The target is a DUF1491 family protein from Hyphomicrobiales, possibly a single domain of it, and the binder is a nanobody.

Target sequence: MRLKSAIFVSALLRRAQVEGAYGVVVRRGSEEAGAIFVKASRLDGTAALYGPAPQSAFDEGAPGDRLFSVLVEPGRPEADADARIARELKFDPDIFVVEIEDRDGRHFLDLAKE

Starting nanobody: QVQLQESGGGLVQAGDSLRLSCAASGRTFSAKNMGWFRQAPGKEREFVAGINLILDTTHYADFVKGRFTISRDNVKNTVYLQMNSLKPEDTAVYYCAASRMIDPVLRESDVAYWGQGTQVTVSS

Predicted structure:
């Protein structure tokens, strides 16, 4: 059973806070099942974007409730992540968008193998 | 920490134009929504205009009726409010506001940073 999206996001924000990073929800999506996108900003004009991993990457019952894929690579201009977010919002207005600010680019997500 | 500085206010006559500017400085967070609120003496602060920097859209309070235009200059990190056909009823302190929320409308409750305000006075 998969956690509700709102609960996953709340846990992610708490994890970021405990680790000394700053996290905030910048778009509230569907609480039950809204897809979750995470922007990891390094505070130097660069950012990465992470989104749901392809369904084929999921293993039911595996550690970690959700896996994420890199949509915009770390080190890219922040505008690239923002442009991708705008595109995703046009396609699906029910997504969550979370921003995590950390000078080391930490995101606290479980990434799918590539 | 973000600092917002308004400029361009002043005393004008009805029918005149003014352009307000809001410059962001300091350690800048990536604002997602920026805009203007105003407060006349004895009244509650009210929304005037907003620009969504992610969705690239603008929105206006009904009382604007096409008289005001909000715009931005990303190079200067500045948002502008062009106010045309000013009326005595537009007399107020105008506040720049910035939000981290992407919602289509800039809500006062979502404002993370406020400017100190600039006075606009429109005489008849």
């Amino acid at each position: 059973m998969r956690l509700k999206s709102a609960i996953f996001v709340s846990a992610l924000l708490r994890r970021a806070q405990v680790e000394g990073a700053y996290g905030v929800v910048v778009r509230r999506g569907s609480e039950e099942a809204g897809a979750i996108f995470v922007k990891a900003s390094r505070l130097d004009g660069t950012a990465a974007l992470y989104g749901p991993a392809p369904q084929s990457a999921f293993d039911e019952g595996a550690p970690g409730d959700r896996l994420f894929s890199v949509l915009v690579e770390p080190g890219r201009p922040e505008a690239d992540a923002d442009a991708r977010i705008a595109r995703e919002l046009k396609f699906d207005p029910d997504i969550f968008v979370v921003e995590i600010e950390d000078r080391d680019g930490r995101h606290f997500l479980d990434l799918a193998k590539e | 920490q973000v600092q917002l500085q308004e400029s361009g206010g002043g005393l004008v006559q009805a029918g005149d134009s003014l352009r307000l500017s809001c410059a962001a400085s300091g350690r800048t967070f990536s604002a997602k929504n920026m805009g203007w609120f105003r407060q006349a003496p004895g009244k509650e602060r009210e929304f005037v205009a907003g620009i969504n920097l992610i969705l690239d859209t603008t929105h206006y309070a009904d009382f604007v009726k096409g008289r005001f235009t909000i715009s931005r200059d990303n190079v200067k990190n500045t948002v502008y409010l062009q106010m045309n056909s000013l009326k005595p009823e537009d007399t107020a302190v105008y506040y720049c506001a910035a939000s981290r929320m992407i919602d289509p409308v800039l809500r006062e409750s979502d404002v993370a940073y406020w400017g100190q305000g600039t006075q606009v006075t429109v005489s008849s």

The site spans several strands and a helical stretch, mixing nonpolar side chains such as V26, L89 and V97 with charged ones such as R27, K39, E99 and E101. Numbering is sequential along each chain, not an antibody scheme. All structures and outcomes here are computer predictions of binding, and none has been measured.

At the start, the nanobody's K32 in CDR1 forms a salt bridge with target E99, close to the like charge of target K39. In CDR2, I54 and L55 rest on the helical stretch. In CDR3, R100 pairs with target E99 and E101, M101 lies against V26 and R28, and I102 sits among V26, L89 and V97. Each mutant is made from, and compared with, the best design so far, called the incumbent. Edits always name nanobody residues.

What does I102→T do in CDR3? The mutant is predicted to bind far more weakly. Isoleucine makes a backbone-to-backbone hydrogen bond with target V26 and fills the nonpolar patch of V26, L89 and V97. With threonine, no reliable pose emerges, plausibly because a smaller, polar side chain covers that patch poorly.

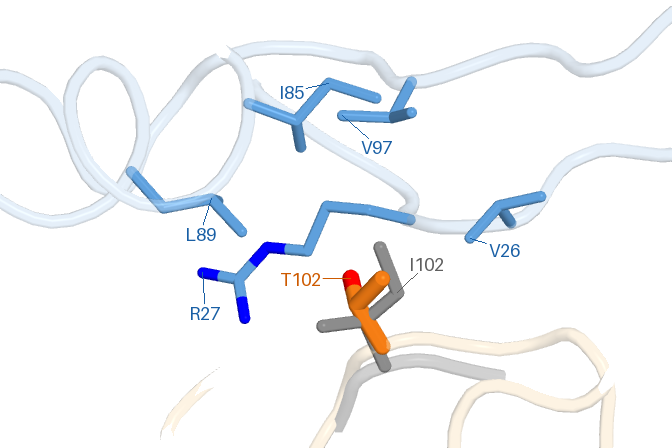
I102→T near target V26, L89 and V97, with the old side chain in gray, the new one in orange and target residues in blue. Each close-up shows one of several predicted models, with close polar atoms joined by dashes; only those that persist from model to model count as bonds in the text.

How does M101→E, one position earlier, fare? Predicted affinity decreases sharply. Methionine lies against target V26 and R28. Glutamate might seem a partner for that arginine, but the complex cannot be modelled with confidence. Placing a charge against V26 may be costly.

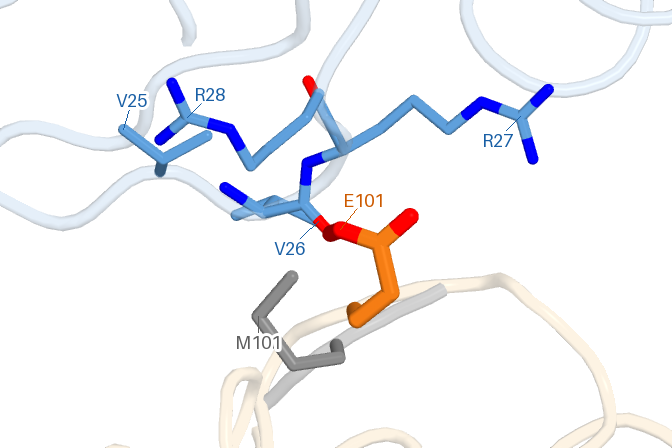
M101→E beside target V26, R27 and R28.

What follows from S30→R in CDR1? Predicted binding is stronger, and this mutant becomes the incumbent. Serine has no lasting contact with the target, whereas arginine reaches salt bridges with E78, E99 and E101, hydrogen-bonds to S41 and leans on L43. The acidic cluster apparently outweighs repulsion from target K39 nearby. The nanobody's M101 and I102 also gain contact with target R27.

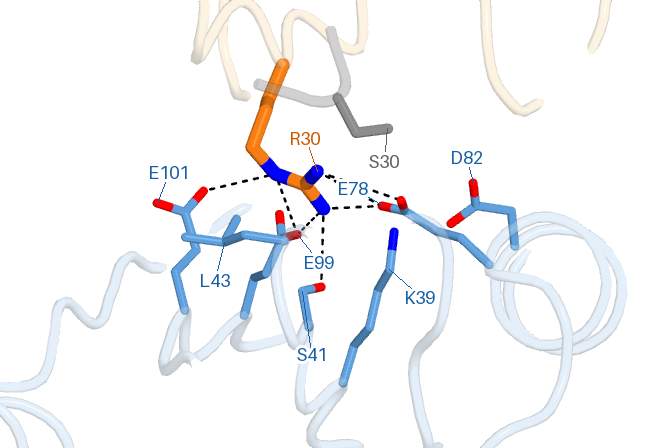
S30→R with target K39, S41, L43, E78, E99 and E101.

What happens with R30→E/L55→P, in CDR1 and CDR2? The pair is expected to hurt. Glutamate gives up the arginine's salt bridges and faces the like charge of target E101, while the nanobody's K32 loses its bridge to E99. Proline only grazes target L89, where leucine rested on A86. Charge reversal is a likely cause, but the two edits cannot be separated.

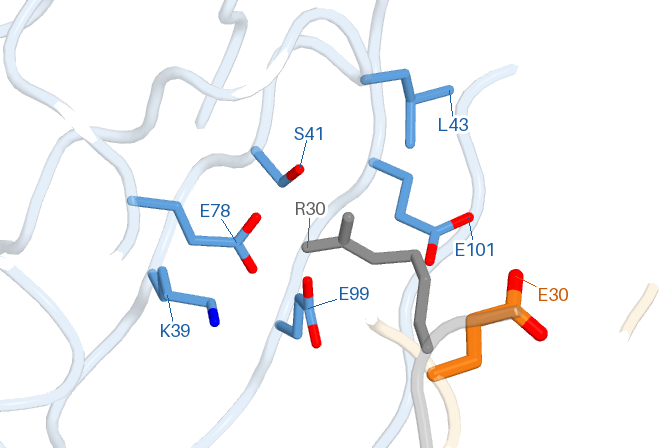
R30→E with target K39, E78, E99 and E101.

How does I102→F/P104→R in CDR3 compare? It is predicted to be strongly deleterious. Phenylalanine keeps the backbone bond to target V26 and spreads onto D82 and I85, but the nanobody's L55 loses A86. Arginine finds no stable partner, where proline brushed target R27. The ring may crowd the site, or the added positive charge may be unwelcome near R27.

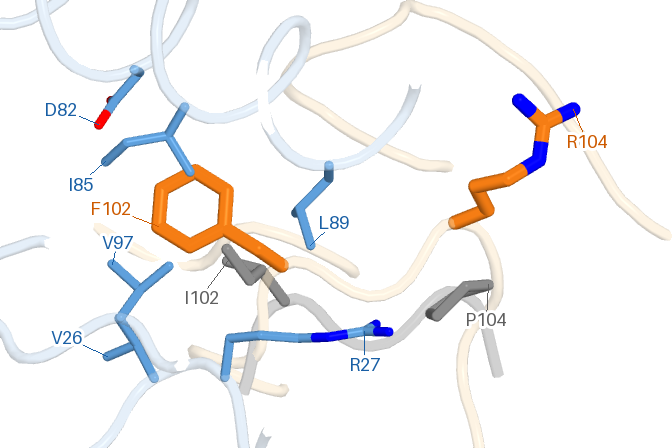
I102→F/P104→R with target V26, R27, D82, I85, L89 and V97.

What is the effect of M101→L? This mutant is predicted to bind much more weakly. In the incumbent, methionine runs along target V26, R27 and R28, and leucine yields no dependable pose. Its branched shape may fit this version of the loop poorly, though there are no new contacts to test that idea.

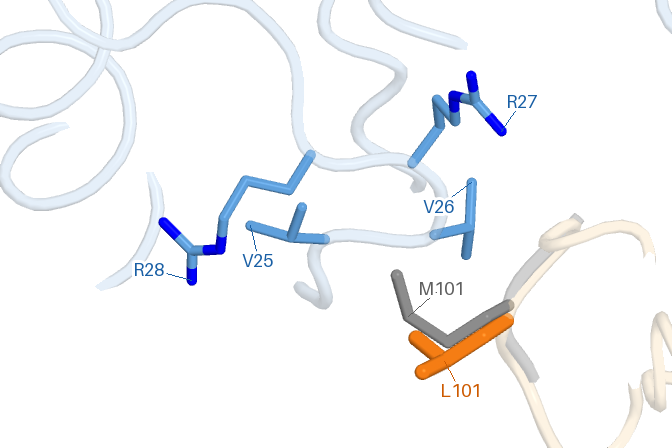
M101→L beside target V26, R27 and R28.

What about D103→G, also in CDR3? Predicted affinity decreases. Aspartate forms a salt bridge with target R27, while glycine only skims V26 and R27. Its neighbours suffer too: M101 loses target R27 and R28, and I102 loses L89. This suggests that the aspartate both supplies a complementary charge and steadies the loop.

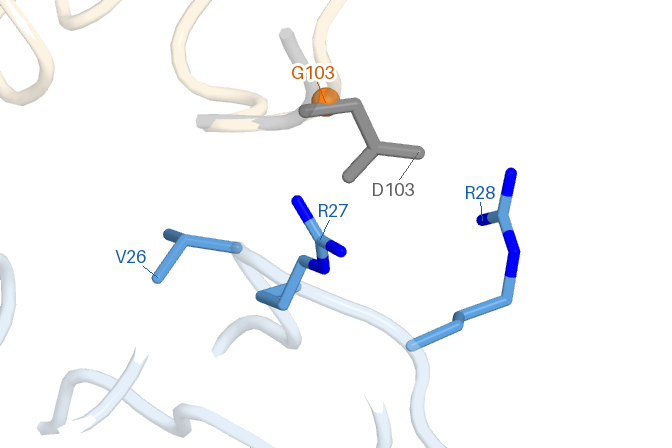
D103→G with target V26, R27 and R28.

Where does R30→Q lead? Predicted binding is weaker. Glutamine hydrogen-bonds to target E101 but, being neutral, cannot replace the salt bridges to E78, E99 and E101. The nanobody's own R27 picks up a bridge to target E101, evidently without making up the difference. Polarity alone seems insufficient at position 30.

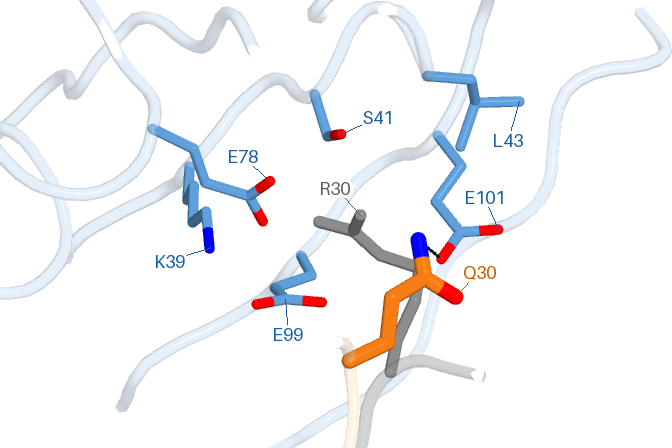
R30→Q with target S41, E78, E99 and E101.

How does I102→K turn out? The edit is expected to hurt badly. Isoleucine's contacts with target R27, L89 and V97 give way to a complex with no trustworthy pose. Lysine would bring a positive charge into a nonpolar patch beside an arginine, which, like the threonine result, points to a need for hydrophobicity here.

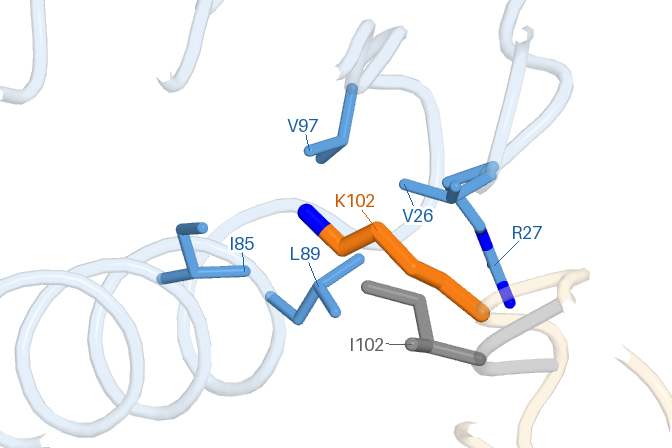
I102→K, laid onto the earlier design's pose, with target V26, R27, L89 and V97.

What does L55→I/R100→Y do across CDR2 and CDR3? The mutant is predicted to bind more weakly. Tyrosine settles against target Y22 and V24 in place of arginine's salt bridges to E99 and E101. Isoleucine lacks leucine's contact with target A86, and the neighbouring I54 loses D82. Both loops give something up, so neither edit can take the blame alone.

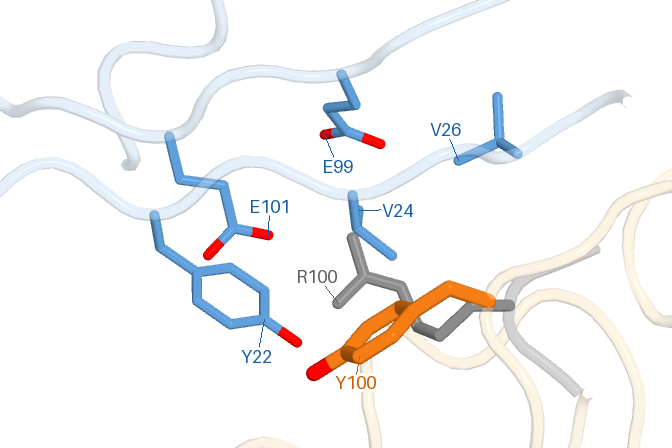
R100→Y with target Y22, V24, E99 and E101.

What comes of R100→K? Predicted affinity decreases. Lysine keeps the positive charge, yet it merely brushes target Y22 and V26, and the bridges to E99 and E101 disappear. Arginine's longer reach and broad guanidinium group probably matter for engaging those carboxylates.

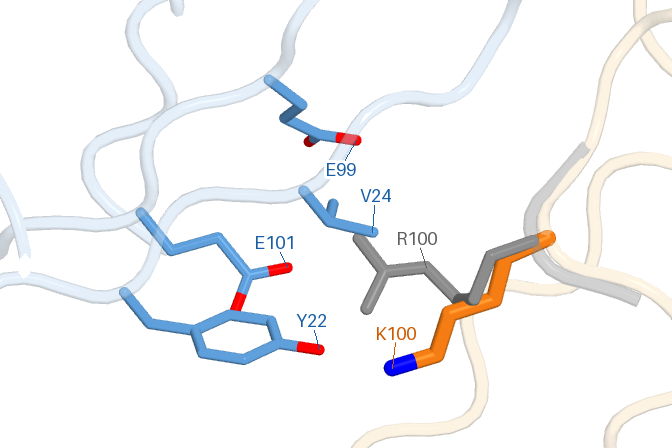
R100→K with target Y22, V24, E99 and E101.

How does K32→Y in CDR1 fare? It is predicted to be beneficial and becomes the incumbent. Lysine pairs with target E99 but sits close to the positive K39. Tyrosine hydrogen-bonds to both and lays its ring against V26. Relief of repulsion and added packing seem to be worth more than the lost salt bridge.

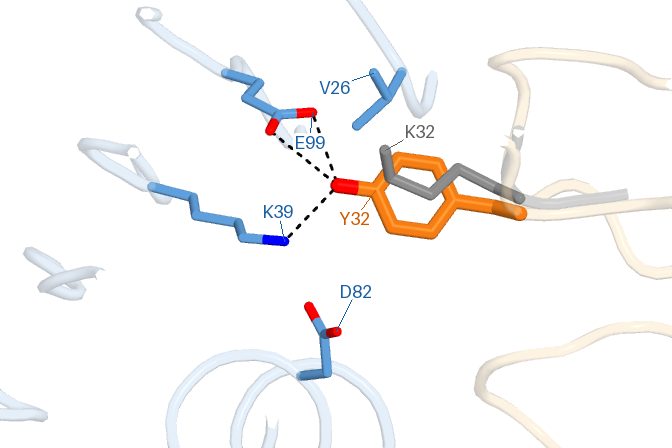
K32→Y with target V26, K39 and E99.

What happens with R100→I? Predicted binding is weaker. Isoleucine touches target V24 but has no way to pair with E99 and E101, and the nanobody's R30 slips off target L43. A little nonpolar contact appears to be a poor trade for the salt bridges.

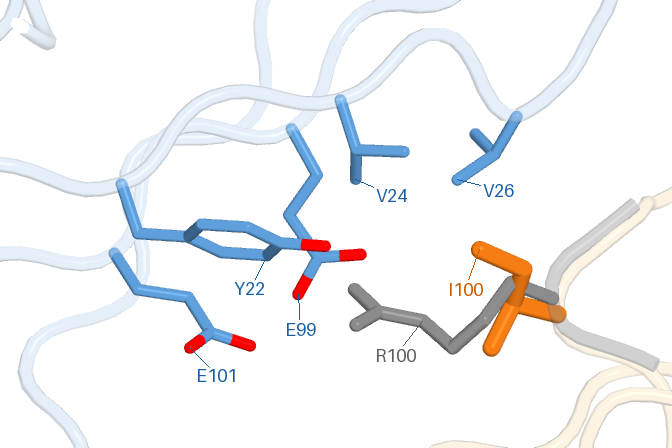
R100→I with target V24, E99 and E101.

And what of Y32→R/L55→I? Predicted affinity decreases steeply. Arginine forms salt bridges with target E78 and E99, but it abandons tyrosine's packing on V26 and puts a positive charge back beside K39. Isoleucine again fails to hold target A86. Either edit could contribute, and new salt bridges clearly do not guarantee a better prediction.

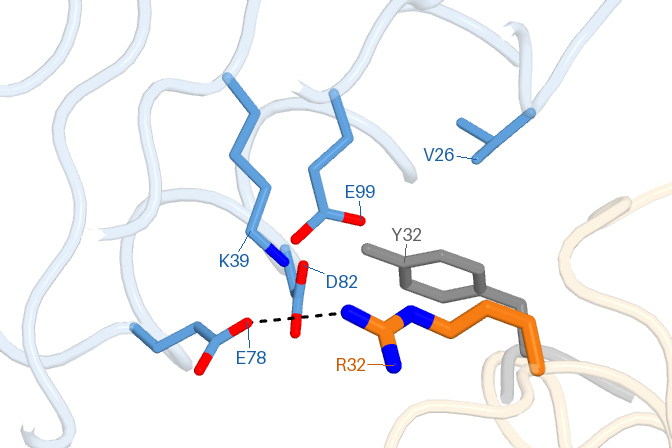
Y32→R with target V26, K39, E78 and E99.

What is the effect of Y32→F? The mutant is predicted to bind far more weakly. Phenylalanine still rests on target V26, but without the hydroxyl, the hydrogen bonds to K39 and E99 are gone. The nanobody's I102 also shifts from target V26 and V97 toward R27. Since only the hydroxyl differs, that group looks central to tyrosine's advantage.

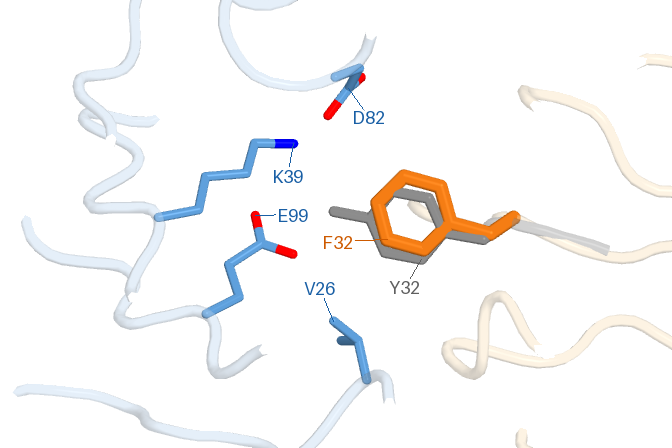
Y32→F with target V26, K39 and E99.

How does I102→M/P104→D compare? This mutant is predicted to bind more tightly and takes over as the incumbent. Methionine keeps the backbone bond to target V26 and the packing on V26 and V97, adding contact with I85 and R27 and a backbone hydrogen bond to R27. Aspartate forms a salt bridge with R27, which proline only brushed, while the nanobody's D103 loses its own. Elsewhere, L55 gains target K90, and R30 lets go of S41 and L43. A flexible nonpolar chain and a well-placed acid both make chemical sense, but neither is tested alone.

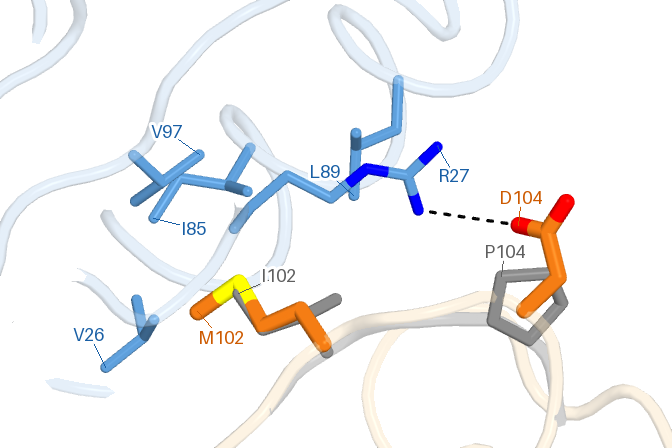
I102→M/P104→D with target V26, R27, I85 and V97.

What follows from Y32→I? It is predicted to be highly deleterious. Tyrosine connects target V26, K39 and E99, whereas isoleucine makes no persistent contact, and the nanobody's L55 loses target K90. A short, branched side chain seems to offer neither the reach nor the polar tip this spot favors.

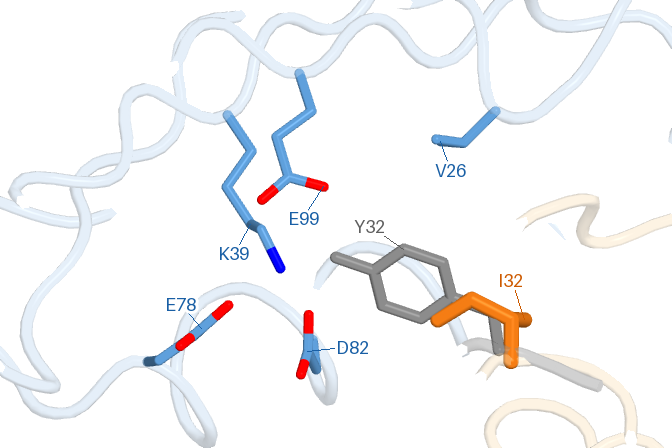
Y32→I with target V26, K39 and E99.

What does R100→Y do on its own? It is expected to hurt. The ring lies against target V24, and the salt bridges to E99 and E101 are lost. With L55 untouched, the decline can be assigned to position 100, where lysine and isoleucine also forfeit those bridges.

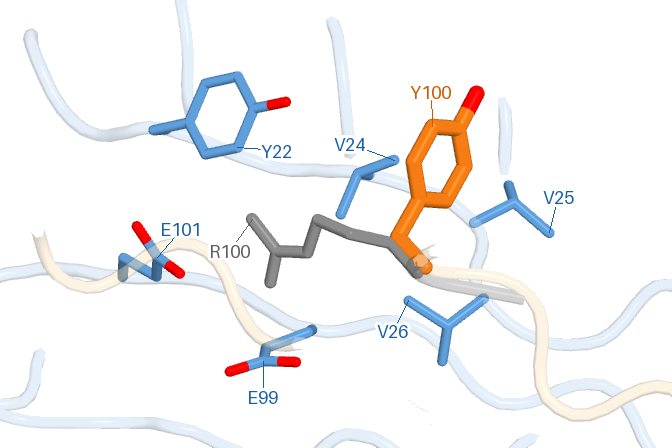
R100→Y with target V24, E99 and E101.

How does M101→L fare in the present incumbent? It is predicted to be neutral, so the incumbent stays. Methionine now packs only against target V26, and leucine does the same. Earlier, when methionine also touched R27 and R28, this edit caused a large predicted loss. The intervening edits may have made the position less demanding.

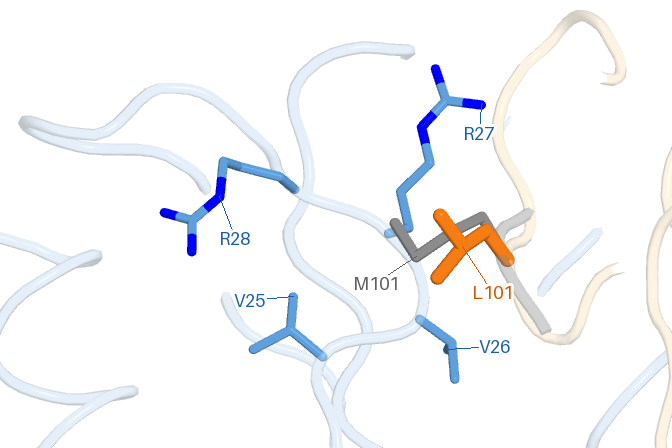
M101→L with target V25, V26, R27 and R28.

The best design overall carries S30→R/K32→Y/I102→M/P104→D. It has a confidently modelled interface and is predicted to bind far more tightly than the starting nanobody.

Final sequence: QVQLQESGGGLVQAGDSLRLSCAASGRTFRAYNMGWFRQAPGKEREFVAGINLILDTTHYADFVKGRFTISRDNVKNTVYLQMNSLKPEDTAVYYCAASRMMDDVLRESDVAYWGQGTQVTVSS

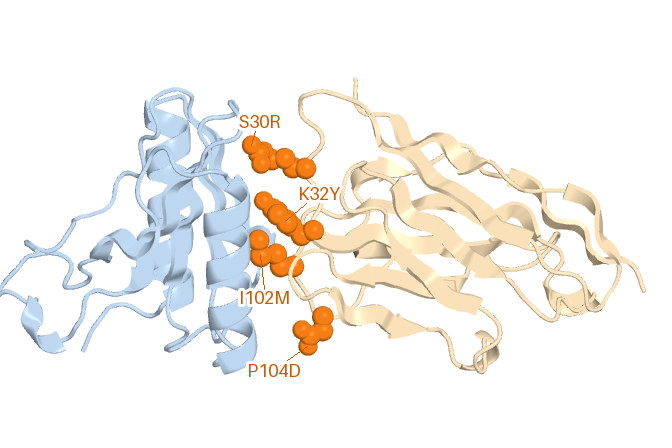
The final complex, with the target in pale blue, the nanobody in pale orange and the side chains that differ from the start as orange spheres.

For this target, the predictions favor arginines at nanobody positions 30 and 100 to engage the target's E99 and E101, with R30 also reaching E78. At position 32 they favor tyrosine, whose ring covers target V26 while its hydroxyl links K39 and E99. In CDR3, they favor a nonpolar residue at 102 that packs against target V26 and V97 and bonds to the V26 backbone, plus an aspartate at 103 or 104 to meet target R27. The best version combines M102 with D104. Position 101 suits methionine, with leucine tolerated only in the final setting. I54 and L55 supply packing on the target's helical stretch, although the evidence for keeping L55 comes only from paired edits.

The predictions argue against polar or charged residues at 102, glutamate at 101, glycine at 103 and removal of the hydroxyl at 32. They also disfavor trading away either arginine, even for lysine at position 100.